Tuning a minibinder against a DUF192 protein, round by round

A tryptophan in a surface loop marks this site on the DUF192 domain-containing protein of Nitrogeniibacter mangrovi. The starting binder, 91 residues long, lays its N-terminus beside that tryptophan, sets two helices against a neighboring helix and loops, and pairs its C-terminal strand with a target strand. All structures and outcomes here come from computational predictions assessed at the interface, not from measurements.

Target: MFRISAEVASDYSSRALGLMNRSVMPKHEGMIFVYPDKGLHCMWMKDTLIPLSVAFLDDNGEIINVERMSPQTETSHCAKAPARFALEMNAGWFESKGLGPGTKIKGVGSLPKGR

Starting binder: GNTRPENPKPFSKLLALMIKKLIEKLASGKLSDAQVARYADKLRRAIEAYGKVVAEIAASGDDDDDEDDFDEEEVLKEMDLGEVVDLEIER

Predicted complex (target, then binder):
């Protein structure tokens, strides 16, 4: 059982800003993106200064796939099946803890609806 | 990261609205110390992003006649400024 603090990005503007221009993020902090619809949503790292990992989540908060992302790159990193959420943490956070497909993030049902 | 915005011009307008709302919240005197720190950091990041997007639009030479139709006051009213939640991860 691991515990994190996540900033919620549940509207279009917040998801589009994301973690752009953030220069440091504590190990237990992250950002949870909440989408208005399930889809093959994608992340990129343009203007993101720190390395990140993203876990794409279904409606139940179960990890679909995890992608490690290099700072200041424009590569698309996408969900491999329809996702409702994306959780970004510092690079390696999920991997170093052995967390991947099948892992459940609890509490996603209480998040604001995506707009 | 972030979700890639579809068009830089509507994105720049949404960033300007976010900046406006953040300034209003910070000026209100009604925020906790933790909220002040988060909103101030978000404002700085939004201003930097806004400047980059505006420069990108100017460098591209795109015309500005295909504006998305949105109600700025409604967007400001409903804009979420990044509340923080605790999540638990279960293996």
């Amino acid at each position: 059982m691991f515990r994190i603090s996540a900033e919620v990005a549940s509207d279009y503007s917040s998801r589009a800003l994301g973690l752009m221009n953030r220069s440091v993020m504590p190990k237990h902090e992250g950002m949870i993106f909440v989408y208005p619809d399930k889809g093959l949503h994608c992340m990129w790292m343009k203007d993101t200064l720190i390395p990140l990992s993203v876990a794409f989540l279904d409606d139940n908060g179960e990890i679909i796939n995890v992608e490690r992302m290099s700072p200041q790159t424009e590569t698309s990193h996408c969900a491999k099946a329809p996702a409702r959420f994306a959780l970004e943490m510092n690079a390696g956070w999920f991997e170093s803890k052995g967390l991947g497909p099948g892992t459940k993030i609890k509490g996603v049902g209480s998040l604001p609806k995506g707009r | 990261g972030n979700t890639r915005p579809e068009n830089p011009k509507p994105f720049s307008k949404l960033l300007a609205l976010m900046i406006k709302k953040l300034i209003e919240k910070l000026a209100s005197g009604k925020l906790s110390d933790a909220q002040v720190a988060r909103y101030a950091d978000k404002l700085r990041r939004a201003i930097e992003a806004y400047g980059k997007v505006v420069a990108e639009i100017a460098a591209s030479g795109d015309d500005d006649d295909d504006e998305d139709d949105f109600d700025e006051e409604e967007v400001l009213k409903e804009m979420d400024l990044g509340e923080v939640v605790d999540l638990e991860i279960e293996r």

Mutations are always in the binder, and target residues are labeled as such. Each round alters the running best, initially the starting binder, at several positions, so explanations are inferences and no mutation is tested alone.

Round 1 makes Leu14Phe + Leu15Pro + Leu87Gln + Ile89Met, and predicted affinity falls sharply. Gln87 keeps the strand's backbone hydrogen bond but loses leucine's packing against target Ile32 and Ile105, suggesting that a polar amide suits this greasy patch poorly. Pro15 may also distort the first helix. The mutations are dropped.

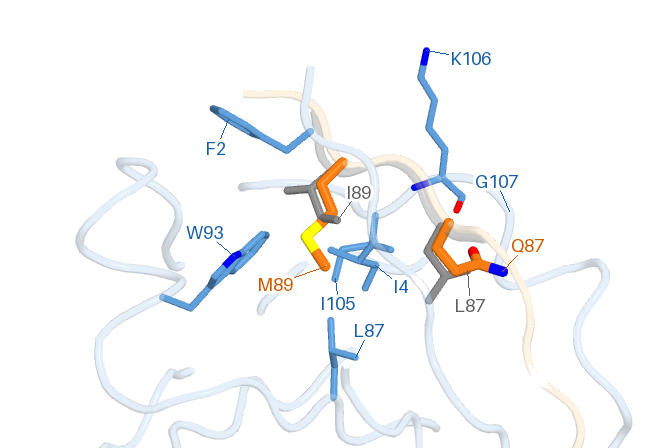
Ile89Met and Leu87Gln near target Phe2, Ile4 and Ile105, with old side chains gray, new ones orange and target residues blue. The close-ups each come from a single predicted structure, whose polar contacts are dashed; some don't hold up in repeat predictions, and the text doesn't count them.

Round 2 tries Arg4His + Lys52Pro + Glu78Asp + Glu83Gln. The modelled interface deteriorates badly. Pro52 gives up a hydrogen bond to target Asn21 and a salt bridge to target Asp47, and may bend the second helix. Asp78 sits near the like charge of target Asp11. Gln83 adds packing on target Val8, but the starting binder stays.

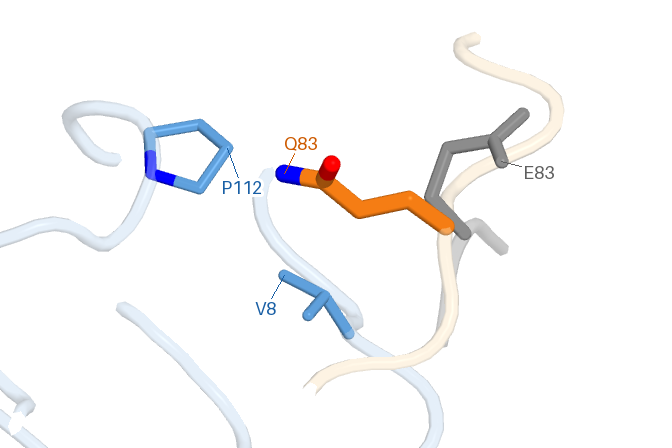
Glu83Gln beside target Val8 and Pro112.

With Phe11Trp + Met18Leu + Val85Met + Leu87Tyr in round 3, computed binding goes down steeply. Trp11 reaches more of the target helix, while Leu18 largely withdraws from it. Met85 loses target Leu111, and Tyr87 trades target Ile32 and Ile105 for other neighbors, perhaps because its ring is too bulky. Nothing is kept.

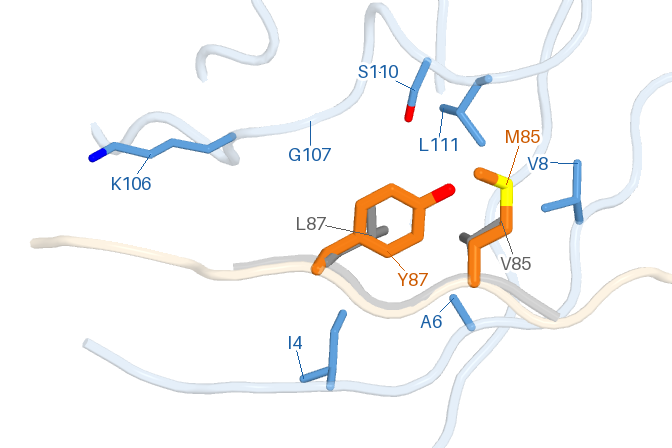
Leu87Tyr and Val85Met with target Ile4, Ala6, Val8 and Leu111.

Round 4 brings Lys42Arg + Met79Trp + Glu88Ala + Arg91Gln, and predicted affinity falls. Arg42 preserves the charge but loses the salt bridge to target Glu7, and Ala88 cannot pair with target Arg3. These losses plausibly outweigh Trp79's new contact with target Asp11. The set is discarded.

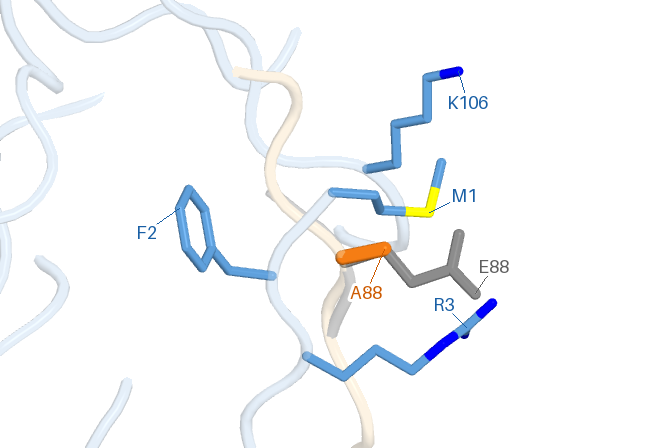
Glu88Ala near target Met1, Arg3 and Lys106.

In round 5, Thr3Leu + Phe11Leu + Asp80Val + Glu88Asp makes the modelled interface deteriorate. Leu3 lacks the hydroxyl that bonded to target Tyr35, and Val80 loses hydrogen bonds to target Ser10 and Ser14. Leu11 and Asp88 keep their contacts, so the lost polar pairings are likelier causes. The running best is unchanged.

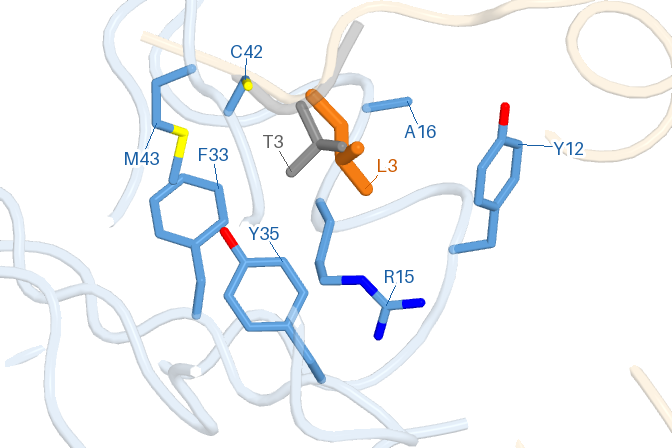
Thr3Leu among target Tyr12, Arg15 and Tyr35.

Round 6 tests Arg4Tyr + Arg45His + Gly82Gln + Arg91Val, and computed binding goes far down. Arg45 donates hydrogen bonds to the backbone of target Gly18 and Met20, whereas the shorter histidine engages only target Arg22. Tyr4 still rests on target Trp44 but loses the bond to target Glu74's backbone. None of this carries forward.

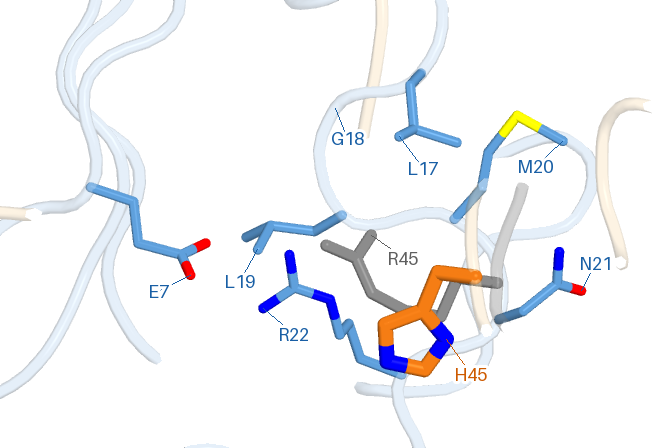
Arg45His beside the target loop from Gly18 to Arg22.

Round 7 introduces Asn2Ser + Glu48Ile + Met79Leu + Ile89Val. Predicted affinity rises. Ser2 reproduces asparagine's hydrogen bonds to target Ala16 and Trp44 with a smaller side chain. Ile48 packs on target Asn21 as glutamate did, without the charge, and Leu79 remains peripheral. Val89 loses target Ile4 but retains its other hydrophobic partners. The contacts do not clearly explain the gain. This design becomes the running best.

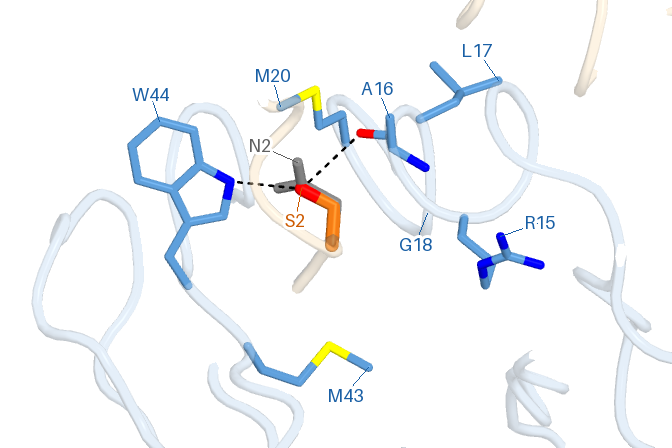
Asn2Ser with target Ala16, Met20 and Trp44.

For Ser2Lys + Arg4Lys + Arg45Lys + Leu87Gln in round 8, the modelled interface deteriorates severely. Lys2 gains a salt bridge to target Asp47 but forfeits serine's side-chain bonds to target Ala16 and Trp44. Lys45 loses arginine's salt bridge to target Glu7, and Gln87 again thins the strand's hydrophobic packing. Lys4's added contacts do not rescue the set, which is dropped.

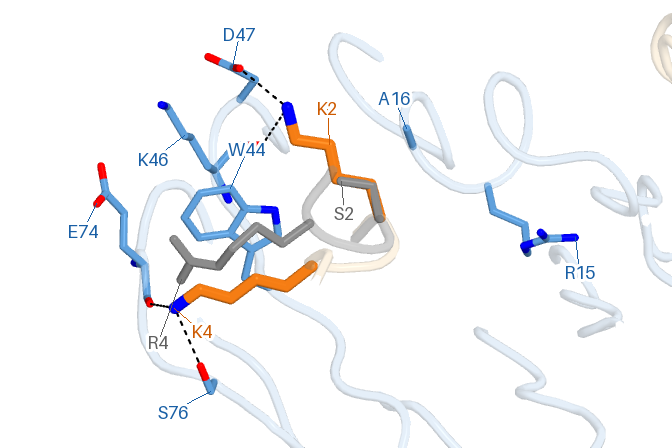
Ser2Lys and Arg4Lys near target Ala16, Trp44, Asp47 and Glu74.

Round 9 combines Arg4Lys + Pro10Leu + Asp33Lys + Val53Ile, and computed binding goes up. Leu10 packs against target Tyr12, where proline made no lasting contact, and binder Pro5 and Asn7 now engage that tyrosine too. Enclosing its ring may be the benefit. Lys4 stays on target Trp44, while Lys33 and Ile53 make no stable target contact. All four enter the running best.

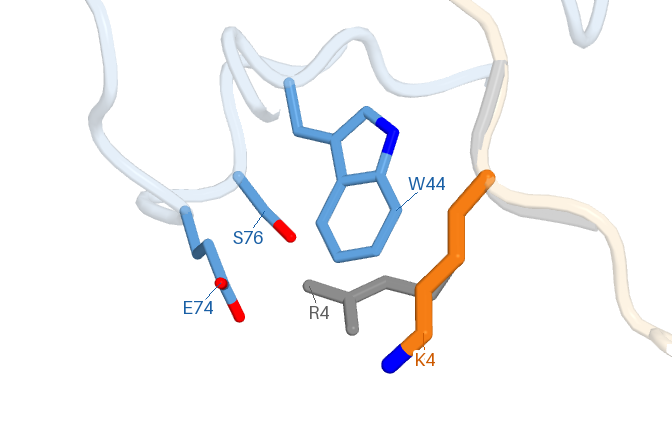
Arg4Lys with target Trp44, Glu74 and Ser76.

Round 10 applies Ser2Thr + Glu6Asp + Glu56Lys + Leu79Tyr. Predicted affinity falls. Thr2 keeps serine's hydrogen bonds and Asp6 adds one to target Tyr12. Lys56, however, turns a salt bridge with target Lys46 into a meeting of positive charges, the most evident liability. The round 9 design stays.

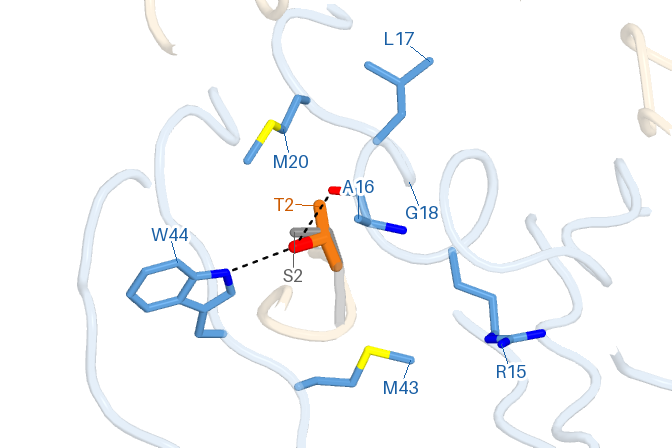
Ser2Thr among target Ala16, Leu17, Met20 and Trp44.

After Leu10Asp + Arg45Glu + Val89Met + Arg91Ile in round 11, the modelled interface deteriorates. Asp10 only grazes target Tyr12. Glu45 pairs with target Arg22 but cannot donate arginine's hydrogen bonds to the loop backbone. Met89 and Ile91 add packing on target Phe2, apparently too little to compensate, and the set is left behind.

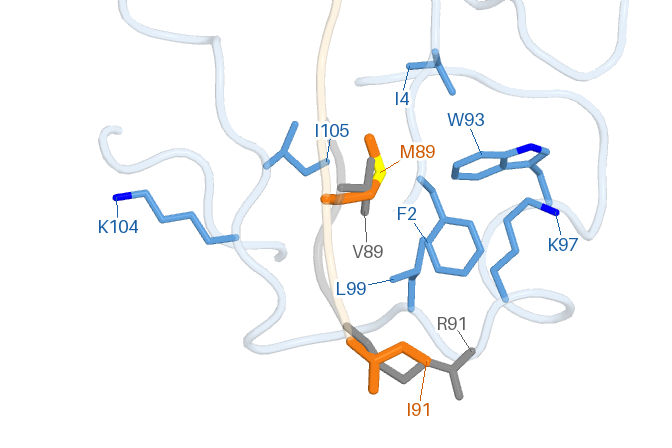
Val89Met and Arg91Ile near target Phe2, Trp93, Lys97 and Leu99.

Round 12 makes Phe11Asn + Asp41Glu + Lys42Val + Glu88Met, and computed binding goes down heavily. Asn11 abandons the patch of target Ser13, Ala16 and Leu17 that the phenyl ring covered. Val42 and Met88, both uncharged, lose salt bridges to target Glu7 and Arg3, respectively. The running best stands.

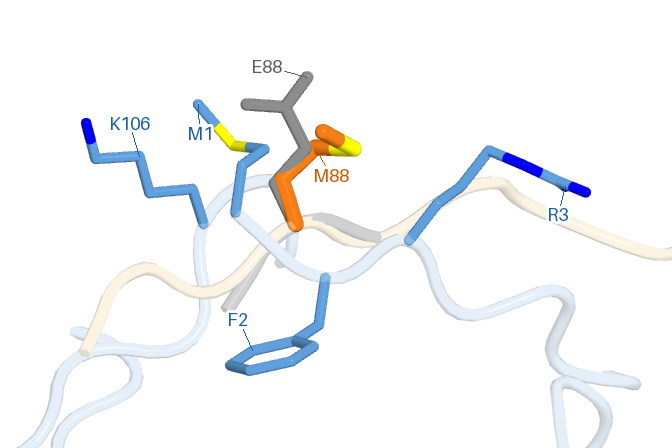
Glu88Met beside target Met1, Arg3 and Lys106.

Round 13 tries Arg44Gln + Glu83Arg + Leu87Val + Glu90Ala, and predicted affinity falls. Gln44 no longer bonds to the backbone of target Asn21, the shorter Val87 misses target Gly107, and Ala90 loses its pairings with target Lys104 and Lys106. Arg83's extra packing seems insufficient, and these mutations are dropped.

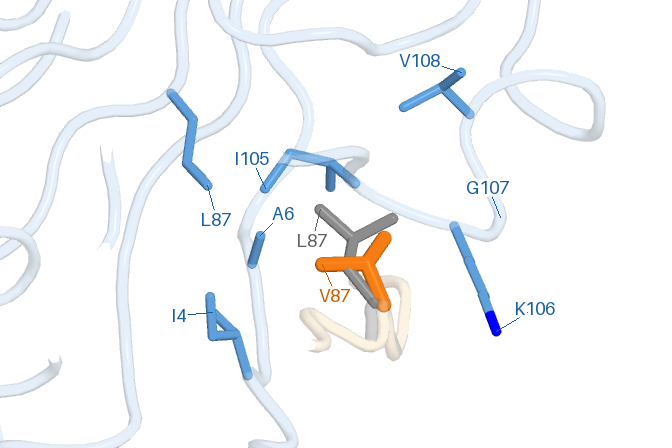
Leu87Val with target Ile4, Ile105 and Gly107.

With Leu14Phe + Lys52Phe + Val84Ala + Glu90Gln in round 14, computed binding stays about level. Phe14 covers target Tyr12 and Ser13 as leucine did. Salt bridges to target Asp47 and Lys106 disappear, suggesting that they are dispensable or offset elsewhere, while Gln90 keeps its backbone bond to target Lys104. The running best is retained.

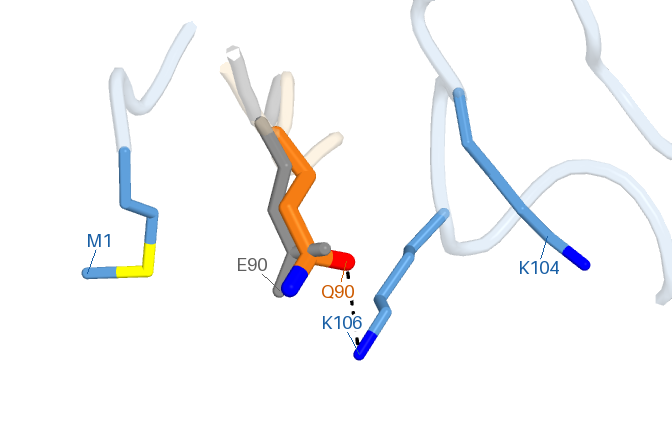
Glu90Gln near target Met1, Lys104 and Lys106.

Round 15 tests Gly1Val + Leu79Ile + Asp86Thr + Glu90Asn. The modelled interface deteriorates. Val1 gains packing among target Met43, Met45, Leu52 and Met69, yet binder Thr3 and Pro5 lose contacts nearby, so the extra bulk may displace the N-terminus. Asn90 loses the backbone bond to target Lys104 that glutamine preserved. Nothing is adopted.

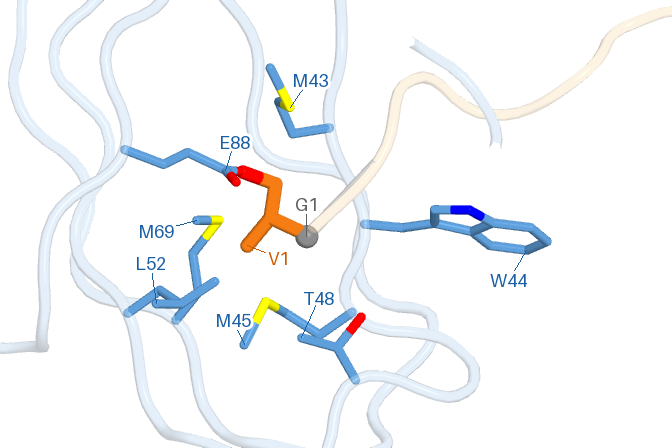
Gly1Val among target Met43, Met45, Leu52 and Met69.

Round 16 brings Met18Phe + Lys52Glu + Leu79Ile + Leu87Pro, and predicted affinity falls steeply. Glu52 faces the like charge of target Asp47. Pro87 retains a backbone bond to target Ile4, but proline lacks an amide hydrogen and generally fits paired strands poorly. Phe18's wider contact does not save the set.

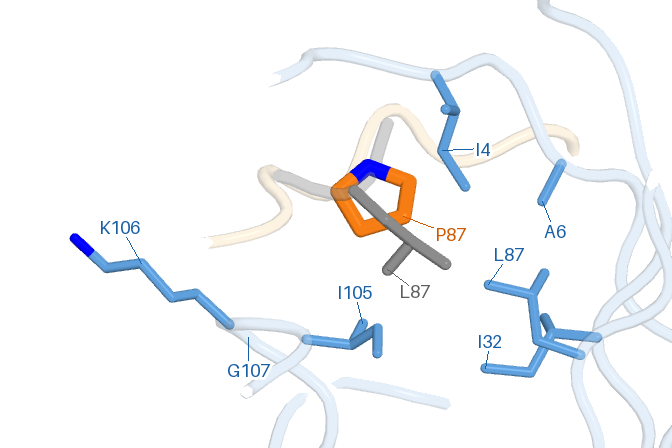
Leu87Pro with target Ile4, Ile105 and Gly107.

The best design overall is that of round 9, carrying Asn2Ser + Arg4Lys + Pro10Leu + Asp33Lys + Glu48Ile + Val53Ile + Met79Leu + Ile89Val. Its interface is confidently predicted, and its computed binding exceeds the starting binder's.

Final binder: GSTKPENPKLFSKLLALMIKKLIEKLASGKLSKAQVARYADKLRRAIIAYGKIVAEIAASGDDDDDEDDFDEEEVLKELDLGEVVDLEVER

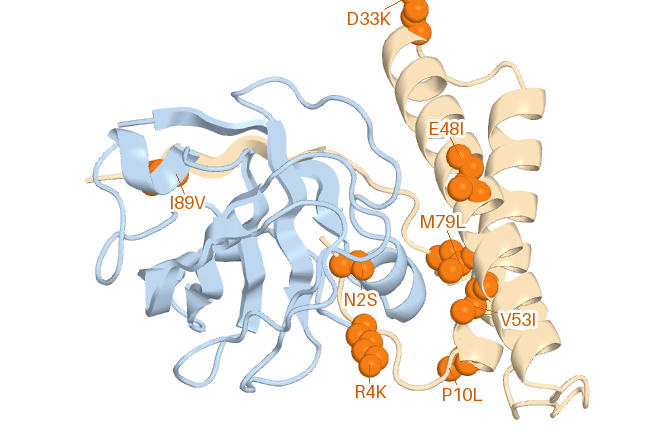
The final complex, target pale blue and binder pale orange, with side chains that differ from the start as orange spheres.

For this target, the predictions favor a compact binder N-terminus: Gly1, a small polar residue at position 2 bonding to target Ala16 and Trp44, and Thr3's hydroxyl at target Tyr35. They favor hydrophobic side chains at binder positions 10, 11, 14 and 18, covering the target helix from Tyr12 to Leu17. The binder's strand does best with intact backbone pairing and moderate aliphatic side chains at 85, 87 and 89. Every replacement of Leu87 comes in a poorer design, though never alone.

Among polar contacts, the predictions favor binder Arg45 and Asp80 as hydrogen-bonding partners for the target's loops, with binder Lys42, Glu56 and Glu88 opposite target Glu7, Lys46 and Arg3. They disfavor new prolines within helices or the strand, like charges facing target Lys46 or Asp47, and extra packing bought at the cost of established hydrogen bonds.